The starting design was a 71-residue helical minibinder against ZapA, a bacterial cell division protein from Pseudomonadota. It sat with its first and third helices along the target's C-terminal helix.

Target sequence: MVELPIGKSLYKITCETSEKEKLLYLAAKLNKRVNELSLSLKNADEKTLLVIAALTLEEELEHNDISEQEDEEKLNEQDMYDAVSENMENIADTIEKLIVKIQNY

Starting binder: SPPRARVARSAARLLGLLQELRRRAPVDARAGDRAERMPRRPPRSMDDLREAMATLNDLNVALVPVIRAVN

Structure prediction before any mutation:
């Protein structure tokens, strides 16, 4: 089991231990989309934000051919450096927003 | 090189913000305590990178209660 932090919630998903790292990585990417949508759709509840995020992803898949399969097969050290850096930046952005809210509250 | 340097810069930014969050929100110190688990030097191997990712994922989980409390 893994807990996925998305938006303001933890989503509990049953998974194999070997899948946990990948699911957490994907959840971080989805969380970025949800937070960006939250800024654009300030009154939307989280279910609505998730539905919109999912529809956006379906549209992107429909317009993308399967050409990116080669990139998935070549996940390498450089890709992992980029993923780590992006994850750090996303968390830092979240913390920065939290600090601003704490100061104003 | 740029990828390792990018990770180092991002880590420094994140560490500073975690320390500031710990100072300003002492009620939930667990998120701030994750700063002590951040690597002191840039990752140099795939094993270092996997460890860094695991630490960041734990941090993501620890931040959810803080996000809920502030919102």

Binder Leu14, Leu17 and Leu21 on helix 1, with Leu49 and Leu56 on helix 3, covered a hydrophobic stripe running from target Met80 through Met88 to Ile99. Beside it, binder Arg6 and Arg13 paired with target carboxylates. Everything here, structures and binding effects alike, is a computed prediction, plausible but unmeasured. Each trial edited the binder's running best, initially the starting design, and was compared with it.

## Trial 1

Arg13 to Gly came with Arg68 to Ser. Arg13 had formed salt bridges with target Glu89, Asp93 and Glu96, while Arg68 hydrogen-bonded to the backbone of target Lys8. In this variant, the predicted hold on the target was far weaker. No reliable pose emerged. Losing the charge pairing and putting flexible glycine into a helix could both have hurt.

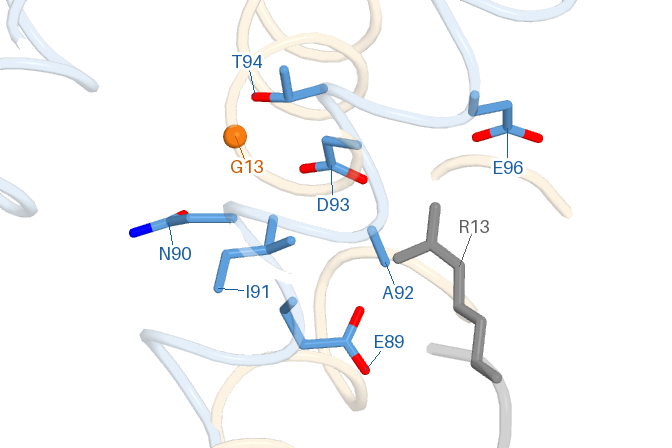
Arg13 to Gly overlaid on the earlier pose near target Glu89, Asp93 and Glu96, with the old side chain gray, the new orange and target residues blue. These views use one predicted model apiece and draw its polar contacts as dashes; some don't hold up in repeat predictions, and the text doesn't count them.

## Trial 2

Leu17 had rested on target Ala92, Ile95 and Glu96, and Leu56 on target Asn87, Met88 and Ile91. Introducing Leu17 to Gln and Leu56 to Asp gave a steep decline in predicted binding. The binder could not be placed with confidence. Burying polar groups is costly, especially a carboxylate, which probably explains the loss.

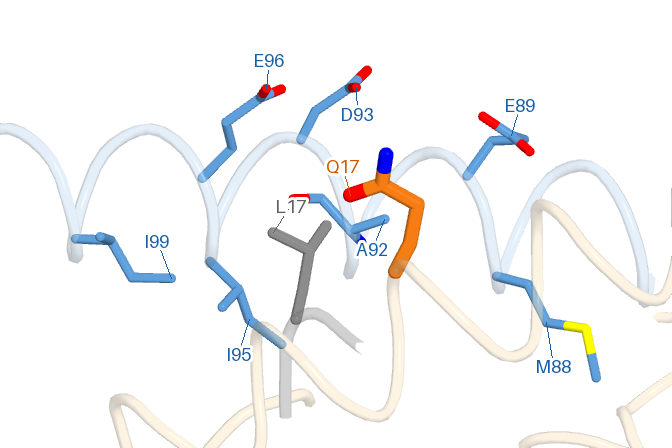
Leu17 to Gln overlaid on the earlier pose, near target Ala92 and Ile95.

## Trial 3

Arg44 to Lys changed a loop residue that grazed target Glu77 and Tyr81, and Leu56 to Val shortened the leucine over target Asn87, Met88 and Ile91. Predicted binding went down. Val56 no longer reached target Ile91, and binder Asn60 lost its hydrogen bond to target Asn87, suggesting that valine was too short.

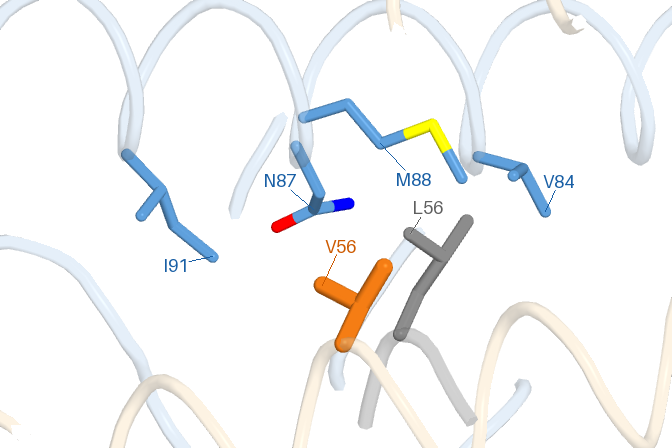
Leu56 to Val beside target Asn87, Met88 and Ile91.

## Trial 4

The edits were Leu49 to Val and Leu59 to Met, on helix 3. Leu49 had touched target Met80, Tyr81 and Val84, and Leu59 target Ile91. The modelled hold was weaker. Val49 lost target Val84 and Met59 only brushed target Ile91, so looser packing at either site may have been responsible.

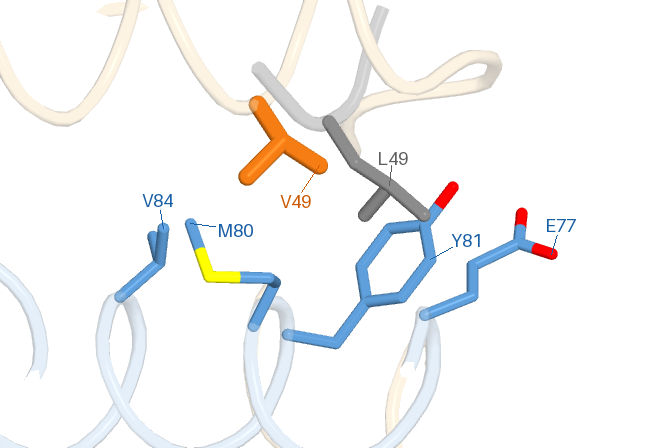
Leu49 to Val beside target Met80, Tyr81 and Val84.

## Trial 5

This trial combined Arg13 to Gln, Glu20 to Gln, Met46 to Ala and Val64 to Lys. On the target, the old residues had met the acidic patch around Asp93, Ile99, Glu77 with Met80, and Leu10, respectively. What came out was a large decline in computed binding, without a dependable pose. Neutral glutamine cannot replace arginine's salt bridges, though lost hydrophobic contact might matter as much.

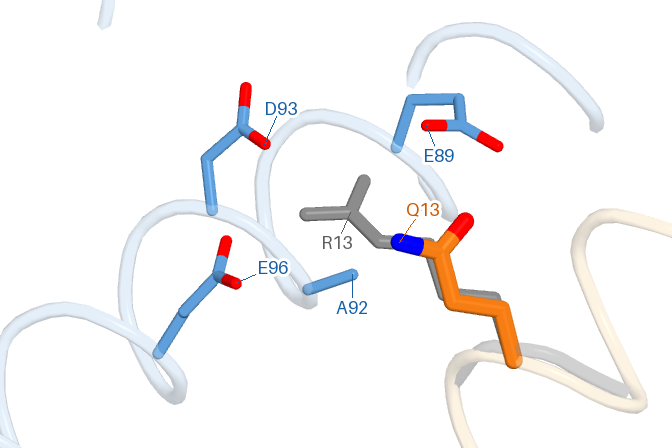
Arg13 to Gln overlaid on the earlier pose, near target Glu89, Asp93 and Glu96.

## Trial 6

Arg13 to Val, at the acidic patch, accompanied Leu14 to Gly, Leu21 to Ile and Leu49 to Phe, whose leucines had covered the target stripe around Met88, Ile95 and Tyr81, respectively. Predicted binding fell sharply, and the placement was uncertain. Gly14 plausibly left a cavity, but the edits cannot be separated.

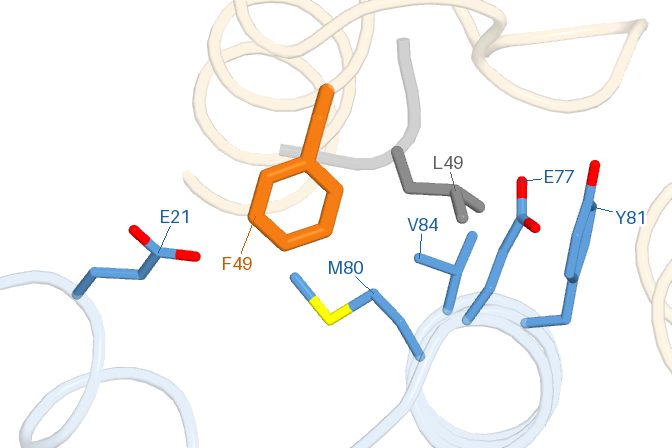
Leu49 to Phe overlaid on the earlier pose, near target Met80, Tyr81 and Val84.

## Trial 7

The edits were Val7 to Glu, Glu20 to Asp, Ala31 to Val and Ala52 to Ser. On helix 1, Val7 had touched target Tyr81, Val84, Ser85 and Met88, and Glu20 target Ile99. Ala31 had no lasting contact, and Ala52 skimmed target Val84. In this variant the predicted hold was stronger, and all four edits entered the running best.

Glu7 kept target Tyr81 and made a backbone hydrogen bond with target Ser85, while the other edited positions kept their roles. Binder Arg6 gained a salt bridge to target Glu89 as binder Arg13 lost its own. Helix 1 may have settled more favorably, but no single edit can take the credit.

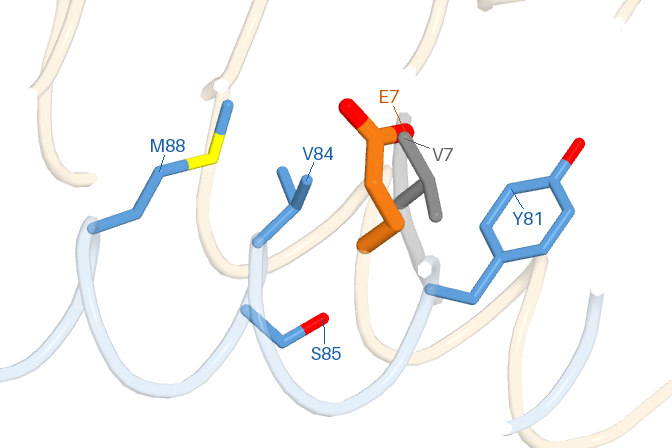
Val7 to Glu beside target Tyr81, Val84, Ser85 and Met88.

## Trial 8

Ala11 had sat against target Met88, and Arg50 had formed a salt bridge with target Glu21. Introducing Ala11 to Met and Arg50 to Tyr brought a decline in predicted binding. Met11 still touched target Met88, Tyr50 lay against target Met80, and binder Pro3 lost its contacts. The new packing perhaps failed to repay the lost charge pair.

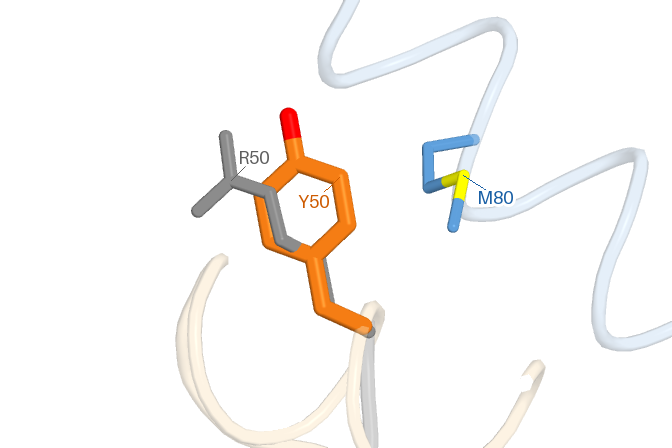
Arg50 to Tyr near target Met80, with the old binder overlaid on the new pose.

## Trial 9

Pro3 to Ser and Glu7 to His altered the start of helix 1, where Pro3 had touched target Gln78 and Tyr81, and Glu7 target Tyr81 and Ser85. Computed binding went down. Ser3 hydrogen-bonded to target Gln78, and His7 traded target Ser85 for Met88. Binder Arg6 switched from target Asp82 to Glu86, so a disturbed polar network is one possible cause.

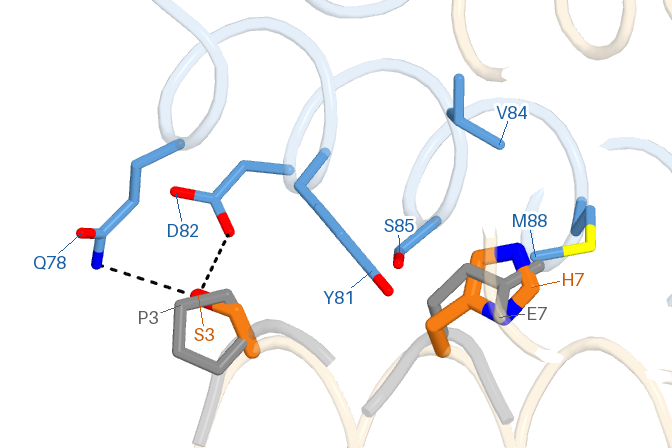
Glu7 to His and Pro3 to Ser beside target Gln78, Tyr81 and Ser85.

## Trial 10

Ala11 to Lys, Leu17 to Ile, Met38 to Glu and Val64 to Tyr came together. Ala11 and, faintly, Met38 had touched target Met88, Leu17 the stripe around target Ile95, and Val64 target Leu10. The predicted hold was much weaker, with no trustworthy pose. Charges beside the greasy target Met88 are a reasonable suspect.

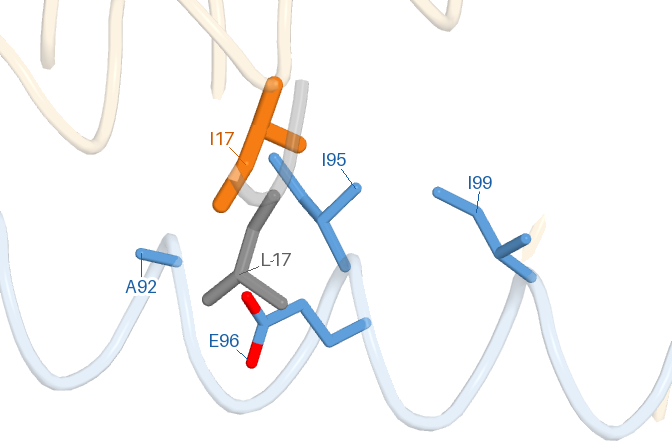
Leu17 to Ile beside target Ala92, Ile95 and Glu96.

## Trial 11

Leu49 had contacted target Met80 and Tyr81, and Val70 target Leu98 and Lys101. Introducing Leu49 to Ile and Val70 to Ile produced a large decline in modelled binding. Both kept their partners, and Ile70 added target Ile102. Binder Pro3 lost its contacts and binder Arg4 its hydrogen bond to target Tyr81, but the contacts hardly explain so large a drop.

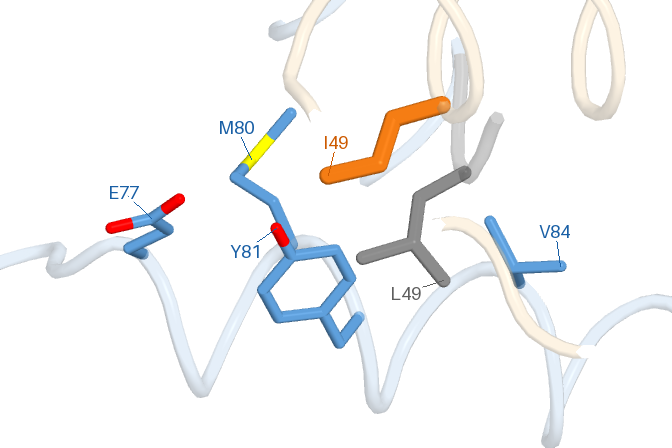
Leu49 to Ile beside target Met80, Tyr81 and Val84.

## Trial 12

Glu7 to Asp shortened the residue at target Tyr81 and Ser85, and Leu56 to Phe enlarged the one over target Val84, Asn87, Met88 and Ile91. Predicted binding dropped. Phe56 kept the same neighbors, but Asp7 touched only target Met88, and binder Arg4 let go of target Tyr81. Either size change could have unseated the start of helix 1.

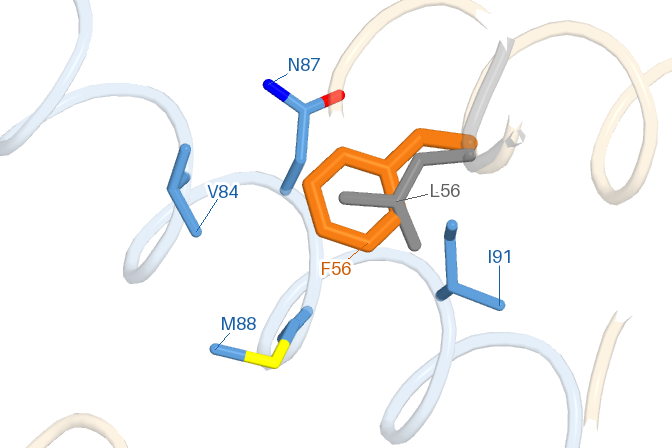
Leu56 to Phe beside target Val84, Asn87, Met88 and Ile91.

## Trial 13

The edits were Leu14 to His and Asn57 to Asp. Leu14 had nestled among target Met88, Ile91 and Ala92, while Asn57 touched target Leu24 and hydrogen-bonded to target Asn87. The computed hold was far weaker, and the pose was unresolved. Histidine probably suited the nonpolar site poorly, and aspartate lacks asparagine's hydrogen bond donor.

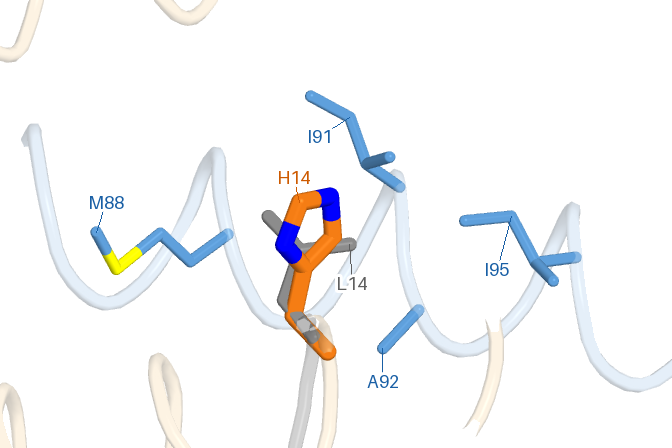
Leu14 to His beside target Met88, Ile91 and Ala92.

## Trial 14

This trial joined Arg13 to Tyr, Leu21 to Met, Asn60 to His and Ile67 to Thr. Their target partners had included Asp93 and Glu96 for Arg13, Ile95 and Ile99 for Leu21, Asn87 for Asn60, and Leu98 for Ile67. The result was a steep decline in predicted binding, with no convincing pose. Lost salt bridges may again have contributed, alongside altered packing.

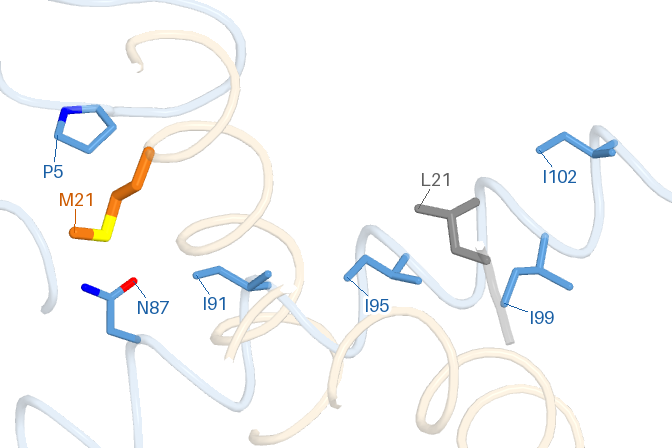
Leu21 to Met overlaid on the earlier pose, near target Ile95, Ile99 and Ile102.

## Trial 15

Pro3 to Tyr, Arg50 to Tyr, Asn60 to Val and Val61 to Asn replaced residues whose target partners included Gln78, Glu21, Asn87 and Leu10, respectively. Modelled binding went far down, leaving the arrangement uncertain. The helix 3 edits may have cut links to the target's N-terminal region.

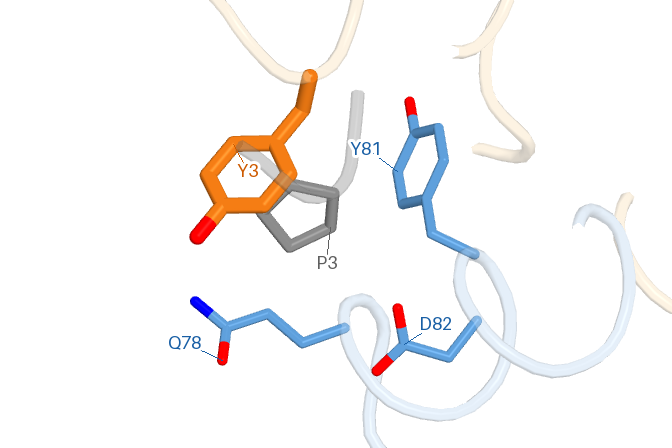
Pro3 to Tyr overlaid on the earlier pose, near target Gln78, Tyr81 and Asp82.

## Trial 16

Glu7 to Arg reversed the charge beside target Tyr81 and Ser85, and Leu21 to Val shortened the side chain on target Ile95 and Ile99. The predicted hold was much weaker, and no clear pose formed. Arg7 might have repelled nearby binder arginines, or Val21 might have fallen short of the stripe.

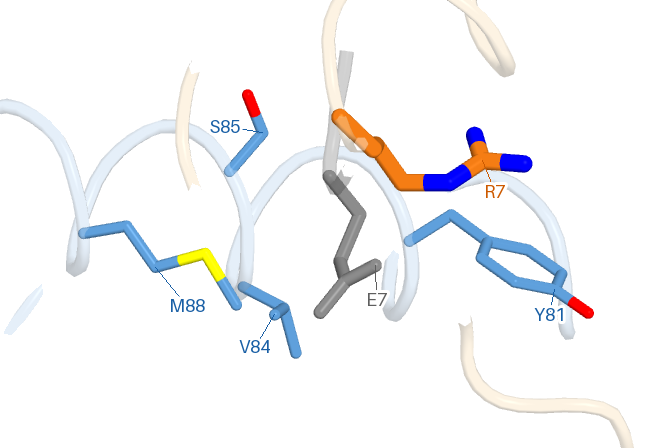
Glu7 to Arg beside target Tyr81, Ser85 and Met88.

## Trial 17

Arg6 had paired with target Asp82 and Glu89, though close to the like-charged target Lys32, and Leu17 had covered target Ala92, Ile95 and Glu96. Introducing Arg6 to Ala and Leu17 to Phe gave a large decline in computed binding. Without a credible pose, missing salt bridges and crowding by the ring are only likely explanations.

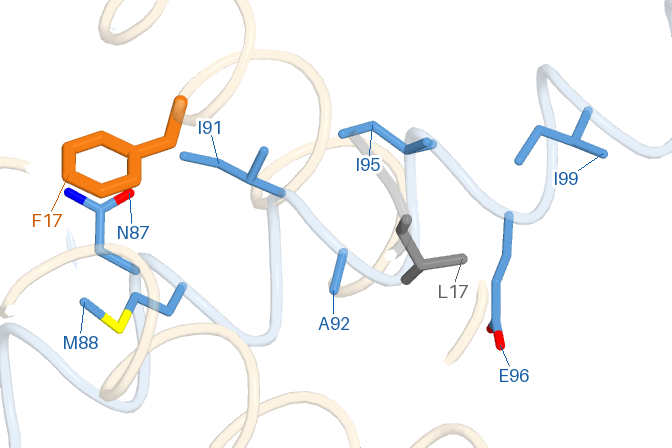
Leu17 to Phe overlaid on the earlier pose, near target Ala92, Ile95 and Glu96.

## Trial 18

Arg4 to Gln came with Arg30 to Glu. Arg4 had leaned on and hydrogen-bonded to target Tyr81, while Arg30, on helix 2, had no persistent contact. Predicted binding stayed about level, and neither edit was kept. Gln4 preserved both interactions and Glu30 stayed clear of the target, which may be why little changed.

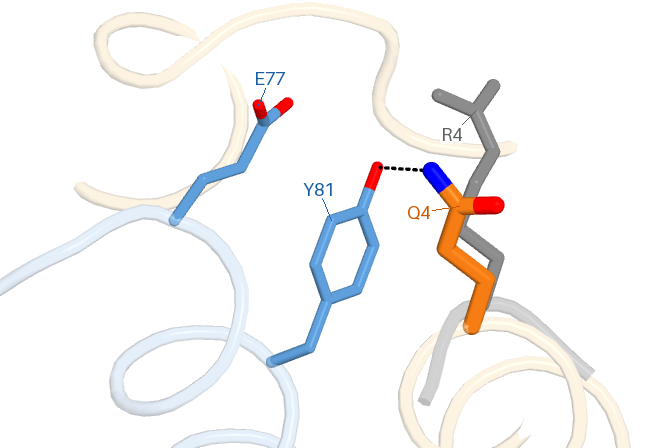
Arg4 to Gln beside target Glu77 and Tyr81.

## Trial 19

Arg4 to Gln, again at target Tyr81, was paired with Pro39 to Leu, at a helix 2 position with no regular target contact. The predicted hold was far stronger, and this variant became the running best.

Gln4 retained its interactions, Leu39 reached target Met88, binder Leu21 added target Leu98, and binder Arg13 regained target Glu89. Comparison with trial 18 suggests that extra hydrophobic cover from Leu39 mattered, but neither edit was tested alone, so the gain belongs to the pair.

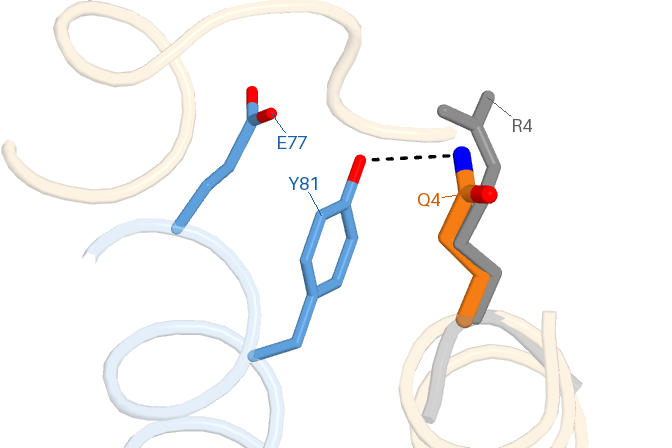
Arg4 to Gln with target Glu77 and Tyr81 nearby.

## What this target wants

The overall best was the trial 19 design, predicted to bind far better than the start. It carried Arg4 to Gln, Val7 to Glu, Glu20 to Asp, Ala31 to Val, Pro39 to Leu and Ala52 to Ser.

Final binder: SPPQAREARSAARLLGLLQDLRRRAPVDARVGDRAERMLRRPPRSMDDLRESMATLNDLNVALVPVIRAVN

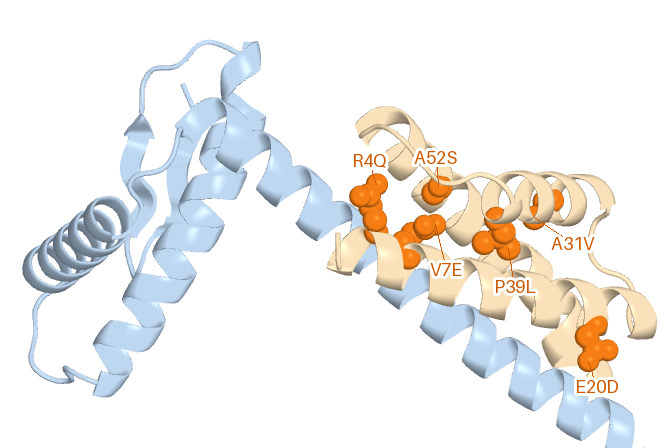
The whole final complex, with the target pale blue, the binder pale orange and side chains that differ from the start as orange spheres.

The predictions favored close aliphatic cover of the target's hydrophobic stripe. That meant leucines at binder positions 14, 17 and 21 over target Met88 to Ile99, at 49 against target Met80 and Tyr81, and at 56 against target Met88 and Ile91. The best design also brought binder Leu39 onto target Met88.

Along the edge, they favored binder Arg6 facing target Asp82, and binder Arg13 facing target Glu89, Asp93 and Glu96. At binder position 4, either glutamine or arginine supplied the hydrogen bond to target Tyr81. At position 7, designs with glutamate fared better than those with histidine, aspartate or arginine.

Because edits always came in groups, each preference is an inference. With that caveat, the predictions argued against removing the paired arginines, putting polar residues or glycine into the leucine core, or exchanging those leucines for aromatic or beta-branched side chains, even one as similar as isoleucine.